Fitting a minibinder to adenosylmethionine decarboxylase

A surface that mixes nonpolar side chains with lysine, arginine and glutamate poses an awkward problem: a binder must cover the oily parts without stripping water from charges it cannot pair. The site examined here, formed by a helix and neighboring strands and loops of adenosylmethionine decarboxylase from DPANN group archaea, was such a surface.

The target sequence was: MKMGMGTHLLVNLYGCPVELLKKSKLVLKLLNETVKEAKLHKVGESEHQFKPYGATAFVLLAESHISIHTWPEKNGMAALDIFTCGKEGDAYEAFKVLTKKFKPTKIEIKRVKR

The starting 68-residue minibinder was: MTLEDRYEEIKNAEASEIFELASKLPGAFLEALANASPDDKDLIEEINKIYDEAFDVGFRKFDEAQNQ

Modelled complex:
Amino acid sequence: MKMGMGTHLLVNLYGCPVELLKKSKLVLKLLNETVKEAKLHKVGESEHQFKPYGATAFVLLAESHISIHTWPEKNGMAALDIFTCGKEGDAYEAFKVLTKKFKPTKIEIKRVKR
Amino acid sequence: MTLEDRYEEIKNAEASEIFELASKLPGAFLEALANASPDDKDLIEEINKIYDEAFDVGFRKFDEAQNQ
Repeated sequence: MKMGMGTHLLVNLYGCPVELLKKSKLVLKLLNETVKEAKLHKVGESEHQFKPYGATAFVLLAESHISIHTWPEKNGMAALDIFTCGKEGDAYEAFKVLTKKFKPTKIEIKRVKR
Repeated sequence: MTLEDRYEEIKNAEASEIFELASKLPGAFLEALANASPDDKDLIEEINKIYDEAFDVGFRKFDEAQNQ
């Protein structure tokens, strides 16, 4: 079967160390490290700091993106979209690296093939 | 369960079980790292290797089942 438009992983993280989720600049730094270690090609980024804590961060990739929203006050909760248009394994590699960076104790993950 | 136990679960799992089992890997990984001496670089490297392999095996099984 031929590949569709890409692989989209919907990821919920729970139990992340709260300090990793509070500040948008740190959250974005962790996303950038994830992109680099998964060997994805970054072309842009954006972030938003919520008050008093919590973040939205977004990394634009050559043909896709990774995004995160964090709720440090809700037991270290975060929600991510990982969308890649290249090899199917790229999204899984990003997911694997991401779990090392954000250190969740529980994950929910759903794959949507596009 | 240890990280090695989680890896064995994944090696023996059906494709339909992979996302649930993979969701349990991070907890076992962090526990294994917490129990390792920070100076034991060989053990830390082995822990990382097992974690990476568990994901690779699991998601390969899932992808192979989806492409049939």

All structures and binding outcomes below were computed, and none was measured. Each variant carried mutations in the binder and was compared with the parent, meaning the best design up to that point.

Binding was first examined for D52→Y, and the predicted result was a loss relative to the parent. In binder helix 3, D52 had rested against target K96 and formed a salt bridge with target K100. The variant could not be placed reliably, plausibly because a neutral ring could not replace that charge pair.

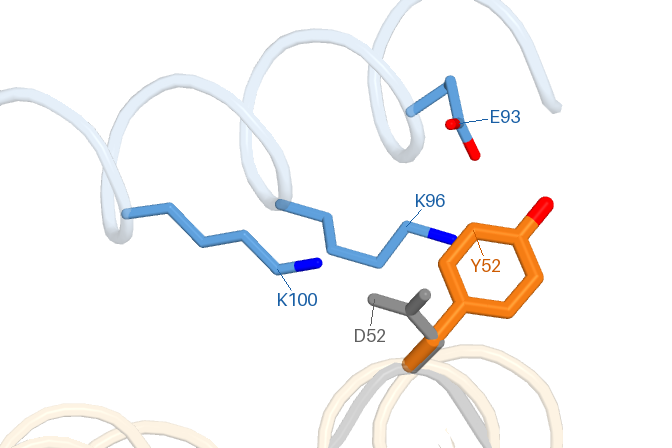
D52→Y is overlaid on the parent's pose, with the old side chain in gray, the new one in orange and target E93, K96 and K100 in blue. Only one of the repeated predictions is pictured each time, with dashes for its possible hydrogen bonds; a bond that most other predictions lack is treated as absent in the text.

The binder with S23→W was a weaker predicted hit than the parent. The small serine in helix 2 had sat against target I107, on a strand. Tryptophan may have been too bulky for so close an approach, although no dependable model of its contacts emerged.

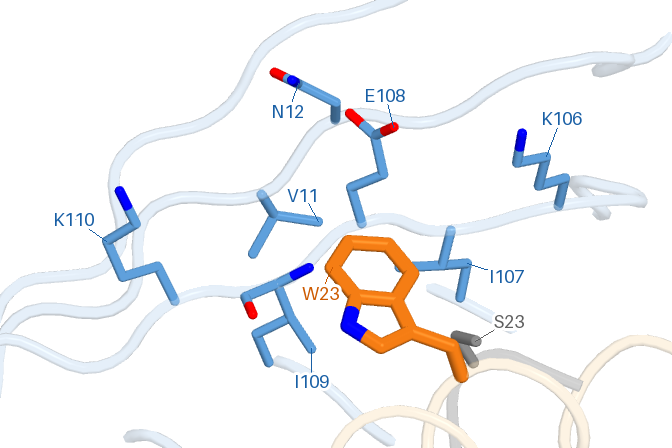
S23→W is overlaid on the parent's pose, with target residues including K106, I107, E108 and I109.

F29→Y produced far tighter predicted binding and became the parent. Either ring at this helix 2 position lay against target K100, but binder S23 and G27 now made backbone-to-backbone hydrogen bonds with target I107 and T105, respectively. Binder F59 also reached target I109, while binder P26 left target T99. The gain may have come from better seating along the strand, since the added hydroxyl showed no new partner.

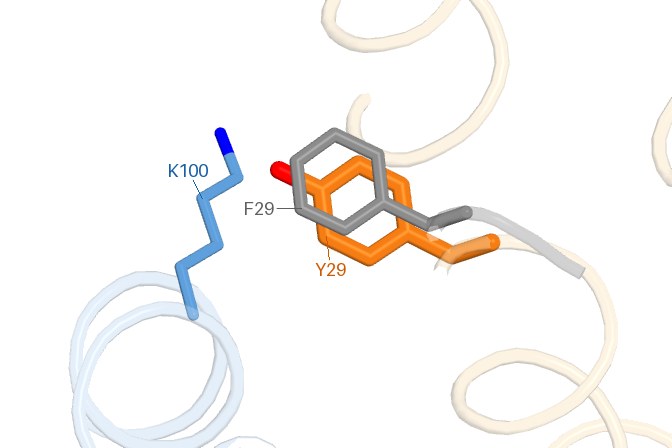
F29→Y is shown with target K100.

The Y51→W complex was modeled to bind far less tightly than the parent. From helix 3, Y51 had hydrogen-bonded to target T99 and leaned on target K100. Tryptophan left the binding arrangement uncertain, suggesting that its larger ring, with no hydroxyl, could not reproduce that fit.

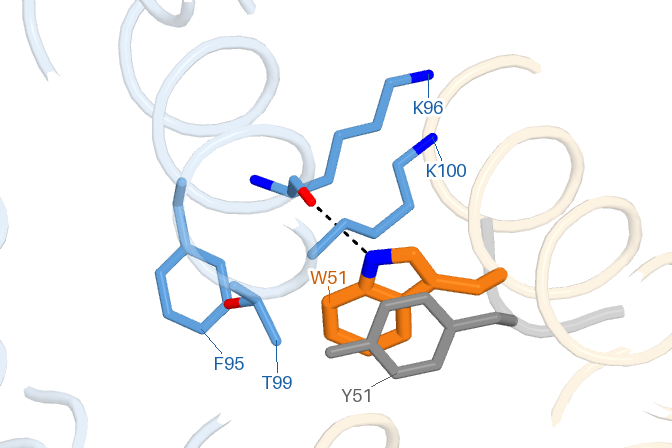
Y51→W is shown with target F95, K96, T99 and K100.

With D56→H, the interaction was predicted to be strongly disfavored. D56 in helix 3 had formed a salt bridge with target K96, despite the like charge of target E93 nearby. Histidine found no lasting partner, and the binder shifted and lost its backbone bonds to the strand. The aspartate's attraction had apparently outweighed its repulsion.

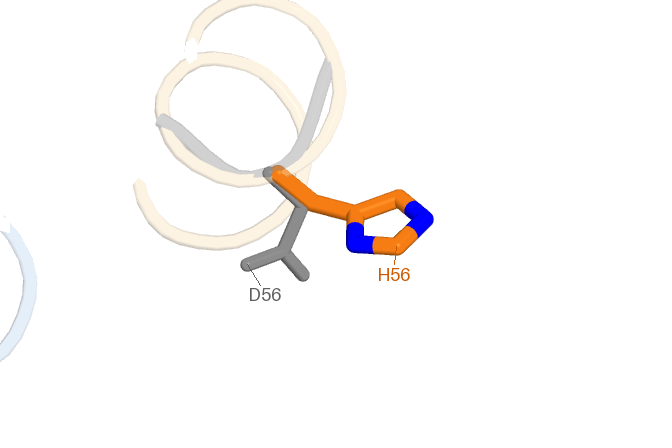
D56→H is shown with the parent overlaid on the new pose and no target residue near enough to draw.

With Q66→D, the modeled complex strengthened, and the mutation was carried forward. Near the end of helix 3, glutamine had only grazed target R111, whereas aspartate formed a salt bridge with it, the likely source of the gain. Binder N48 also acquired a hydrogen bond to target K100, while binder S23 lost its packing against target I107.

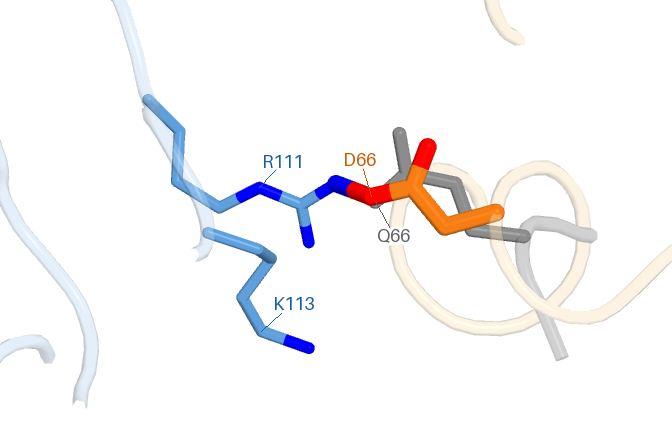
Q66→D is shown with target R111 and K113.

For D52→L, the computed result was a large loss against the parent. Leucine was close to aspartate in size but could not form the salt bridge to target K100, and the variant had no convincing placement. Together with the tyrosine result, this pointed to a need for the charge.

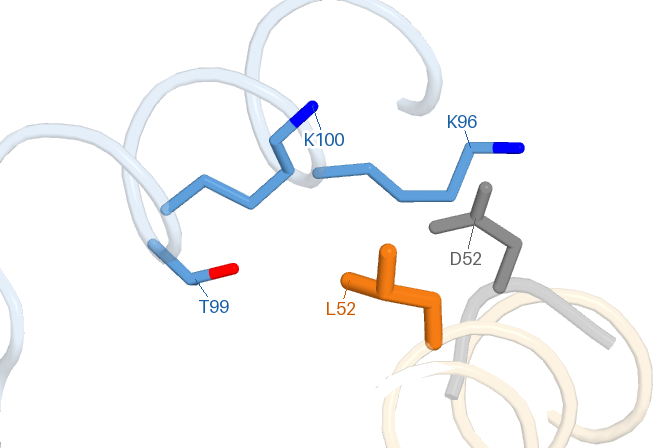
D52→L is shown with target K96, T99 and K100.

The binder with F62→L was a stronger predicted hit and became the parent. Phenylalanine in helix 3 had pressed against target R111, which leucine only brushed. Binder F19 gained contact with that arginine and binder D63 with target Y92, although binder N48 lost its hydrogen bond. The smaller side chain may have let its neighbors settle closer.

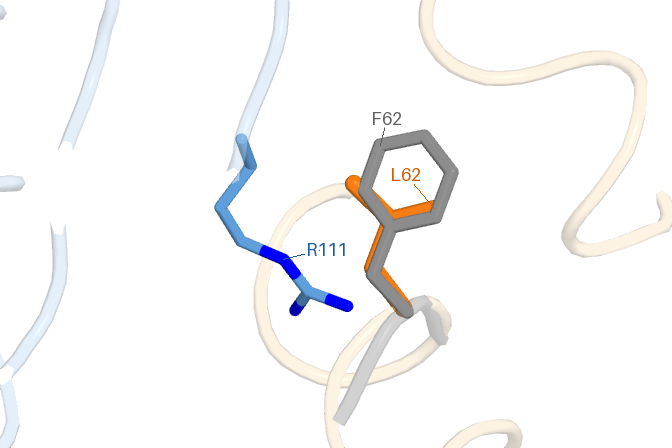
F62→L is shown with target R111.

Y29→E produced far looser predicted binding than the parent. The tyrosine had lain against target K100, and although glutamate could in principle pair with lysine, no trustworthy complex resulted. The position seemed to need a ring against the lysine's hydrocarbon stem more than an opposite charge.

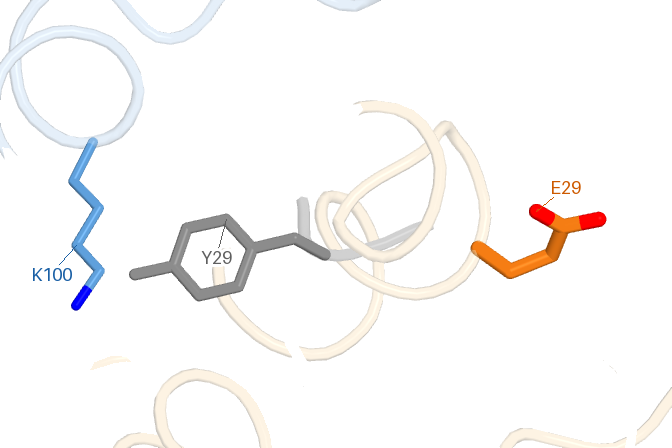
Y29→E is overlaid on the parent's pose beside target K100.

The D63→W complex was predicted to bind much less tightly than the parent. In helix 3, D63 had formed salt bridges with target R111 and K113 and a hydrogen bond with target Y92, while lying near the like charge of target E88. Tryptophan hydrogen-bonded to E88 but gave up that network, which appeared to be a poor trade even though binder D66 picked up K113.

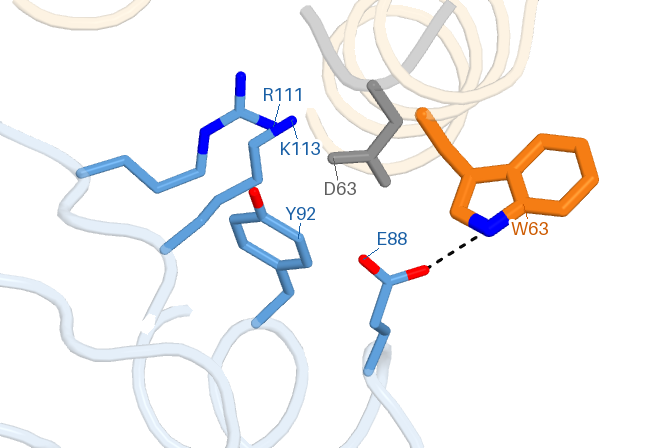
D63→W is shown with target E88, Y92, R111 and K113.

With L62→E, the modeled interaction was heavily disfavored. Glutamate turned a light touch on target R111 into a salt bridge, but also brought its charge near target E88. The binder shifted and lost its backbone bonds to target T105 and I107. Repulsion and displacement probably cost more than the new pair returned.

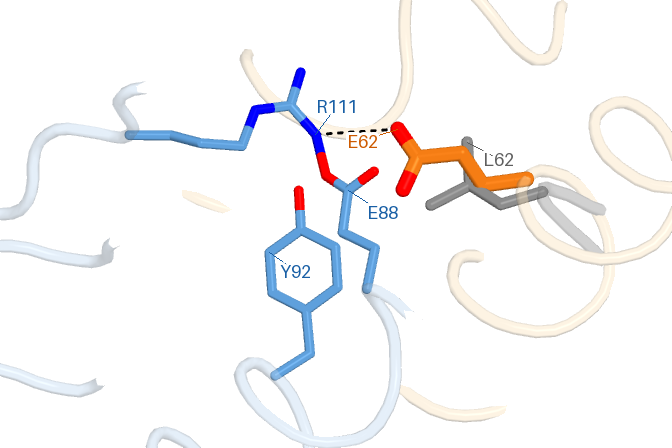
L62→E is shown with target E88, Y92 and R111, with the parent overlaid on the new pose.

Owing to D52→Y + D56→E, the predicted complex weakened greatly. These binder aspartates had paired with target K100 and K96, respectively, and the variant's placement was unreliable. D52→Y had already fared worse alone and was a plausible cause, but the effect of lengthening the acid at position 56 was not isolated.

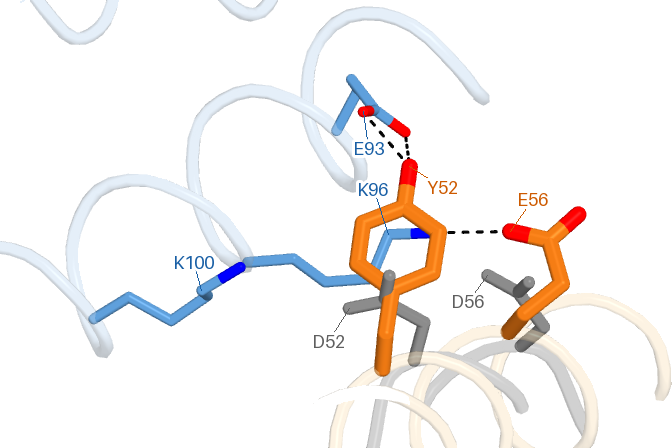
D52→Y + D56→E is shown with target E93, K96 and K100.

When N48→Q was examined, the prediction was a large loss relative to the parent. Both amides at this helix 3 position made only marginal contact with target K100. The contacts did not explain the result.

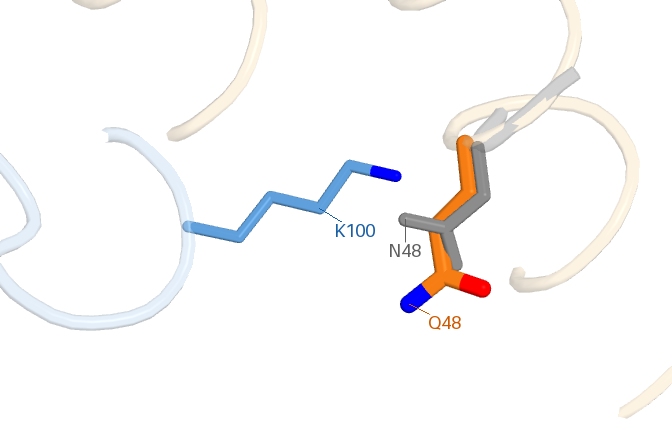
N48→Q is shown with target K100.

The binder with D63→Y was a much weaker predicted hit than the parent. Tyrosine merely skimmed target E88, without the aspartate's bonds to target Y92, R111 and K113, and binder F55 lost touch with target I107. As with tryptophan, a ring seemed a poor substitute for a compact acid.

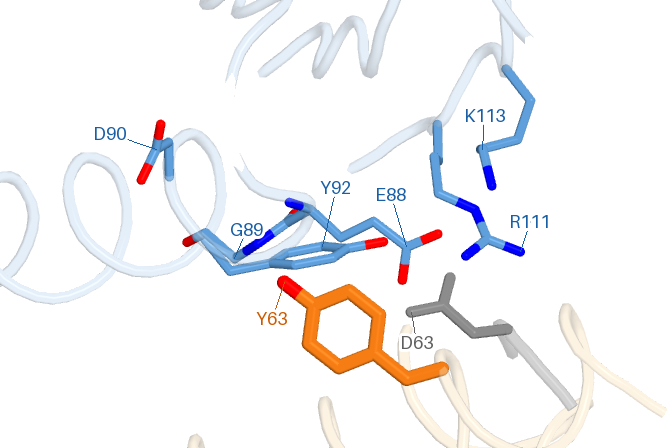
D63→Y is shown with target residues including E88, Y92, R111 and K113.

Y51→L gave much looser computed binding than the parent. Leucine kept neither the hydrogen bond to target T99 nor the contact with target K100, and binder S23, P26 and Y29 lost contacts too, despite gains elsewhere. With larger and smaller replacements both faring badly, tyrosine's combination of reach and hydroxyl looked important.

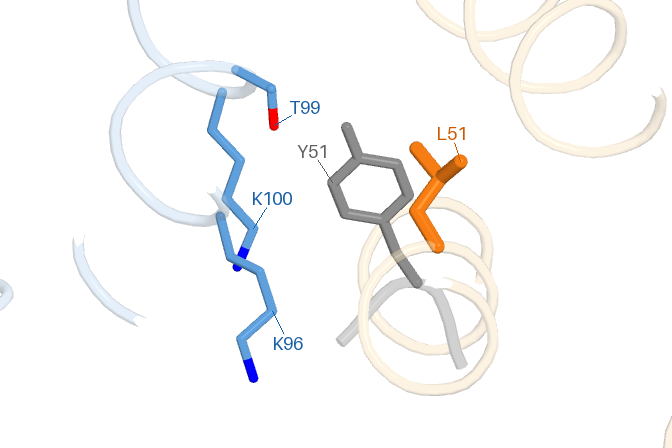
Y51→L is shown with target K96, T99 and K100.

The F19→E + A22→F complex was predicted to bind more tightly, and both helix 2 mutations entered the parent. F19 had lain against target I109 and R111, whereas glutamate contacted target I109 and K110 and hydrogen-bonded to the R111 backbone. A22 had scarcely reached target I107 and I109, whereas phenylalanine settled against I109. Binder F59 gained contact with target L9 and I109, and binder L62 with R111. An acid by the basic residues and a ring by the isoleucine made chemical sense, but neither could be credited alone.

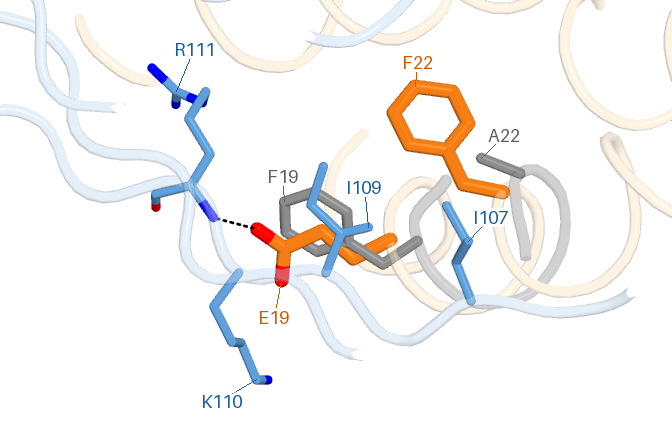
F19→E + A22→F is shown with target I107, I109, K110 and R111.

With L30→Q + D63→F, binding was predicted to be disfavored relative to the parent. In helix 2, glutamine kept leucine's contact with target K103 but lost target T105. Phenylalanine rested on target E88 in place of the aspartate's polar network. The loss was consistent with the other rings at binder position 63, although the mutations' separate effects were unknown.

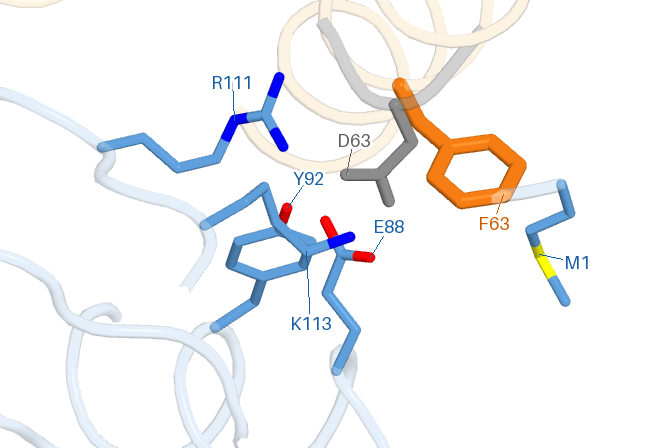
D63→F is shown with target M1, E88, Y92, R111 and K113.

After A28→G, the modeled complex held about as well as before, and the parent was retained. Neither residue at this helix 2 position engaged the target consistently, which may explain the tolerance. A hydrogen bond from binder N48 to target K100 reappeared without evident benefit.

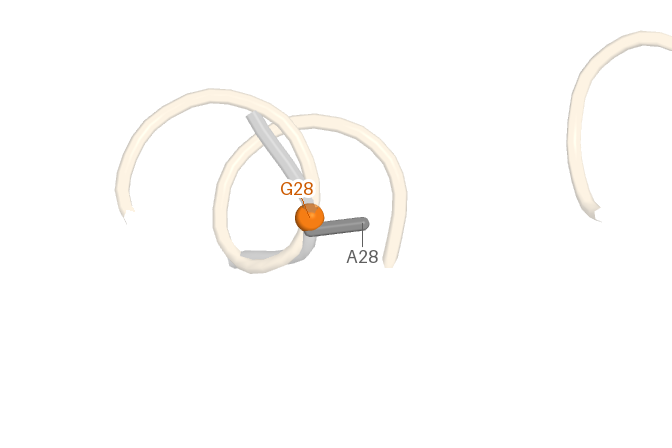
A28→G is shown with no target residue near enough to draw.

The best design overall carried F19→E + A22→F + F29→Y + F62→L + Q66→D and was predicted to bind far better than the start, with a confidently modeled interface.

Its sequence was: MTLEDRYEEIKNAEASEIEELFSKLPGAYLEALANASPDDKDLIEEINKIYDEAFDVGFRKLDEADNQ

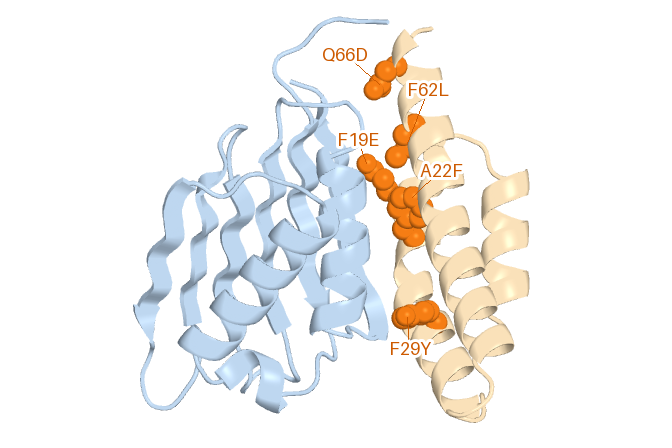
The whole final complex is shown with the target in pale blue, the binder in pale orange and the side chains that differ from the start as orange spheres.

The predictions favored a binder with a nonpolar center and precisely placed acids. Binder F55 and F59, never varied, covered the patch around target Y92, F95, I107 and I109. Aspartates suited binder positions 52 and 56, opposite target K100 and K96, and positions 63 and 66, by target R111 and K113. Tyrosine was preferred at binder positions 29 and 51, against target K100, as were leucine at 62, asparagine at 48, and E19 and F22 as a pair. Small binder residues S23 and G27 held their backbones against the target strand. The predictions argued against bulk at position 23, against replacing the paired aspartates with rings or leucine, and against adding an acid at 29 or 62 merely because a positive charge lay nearby.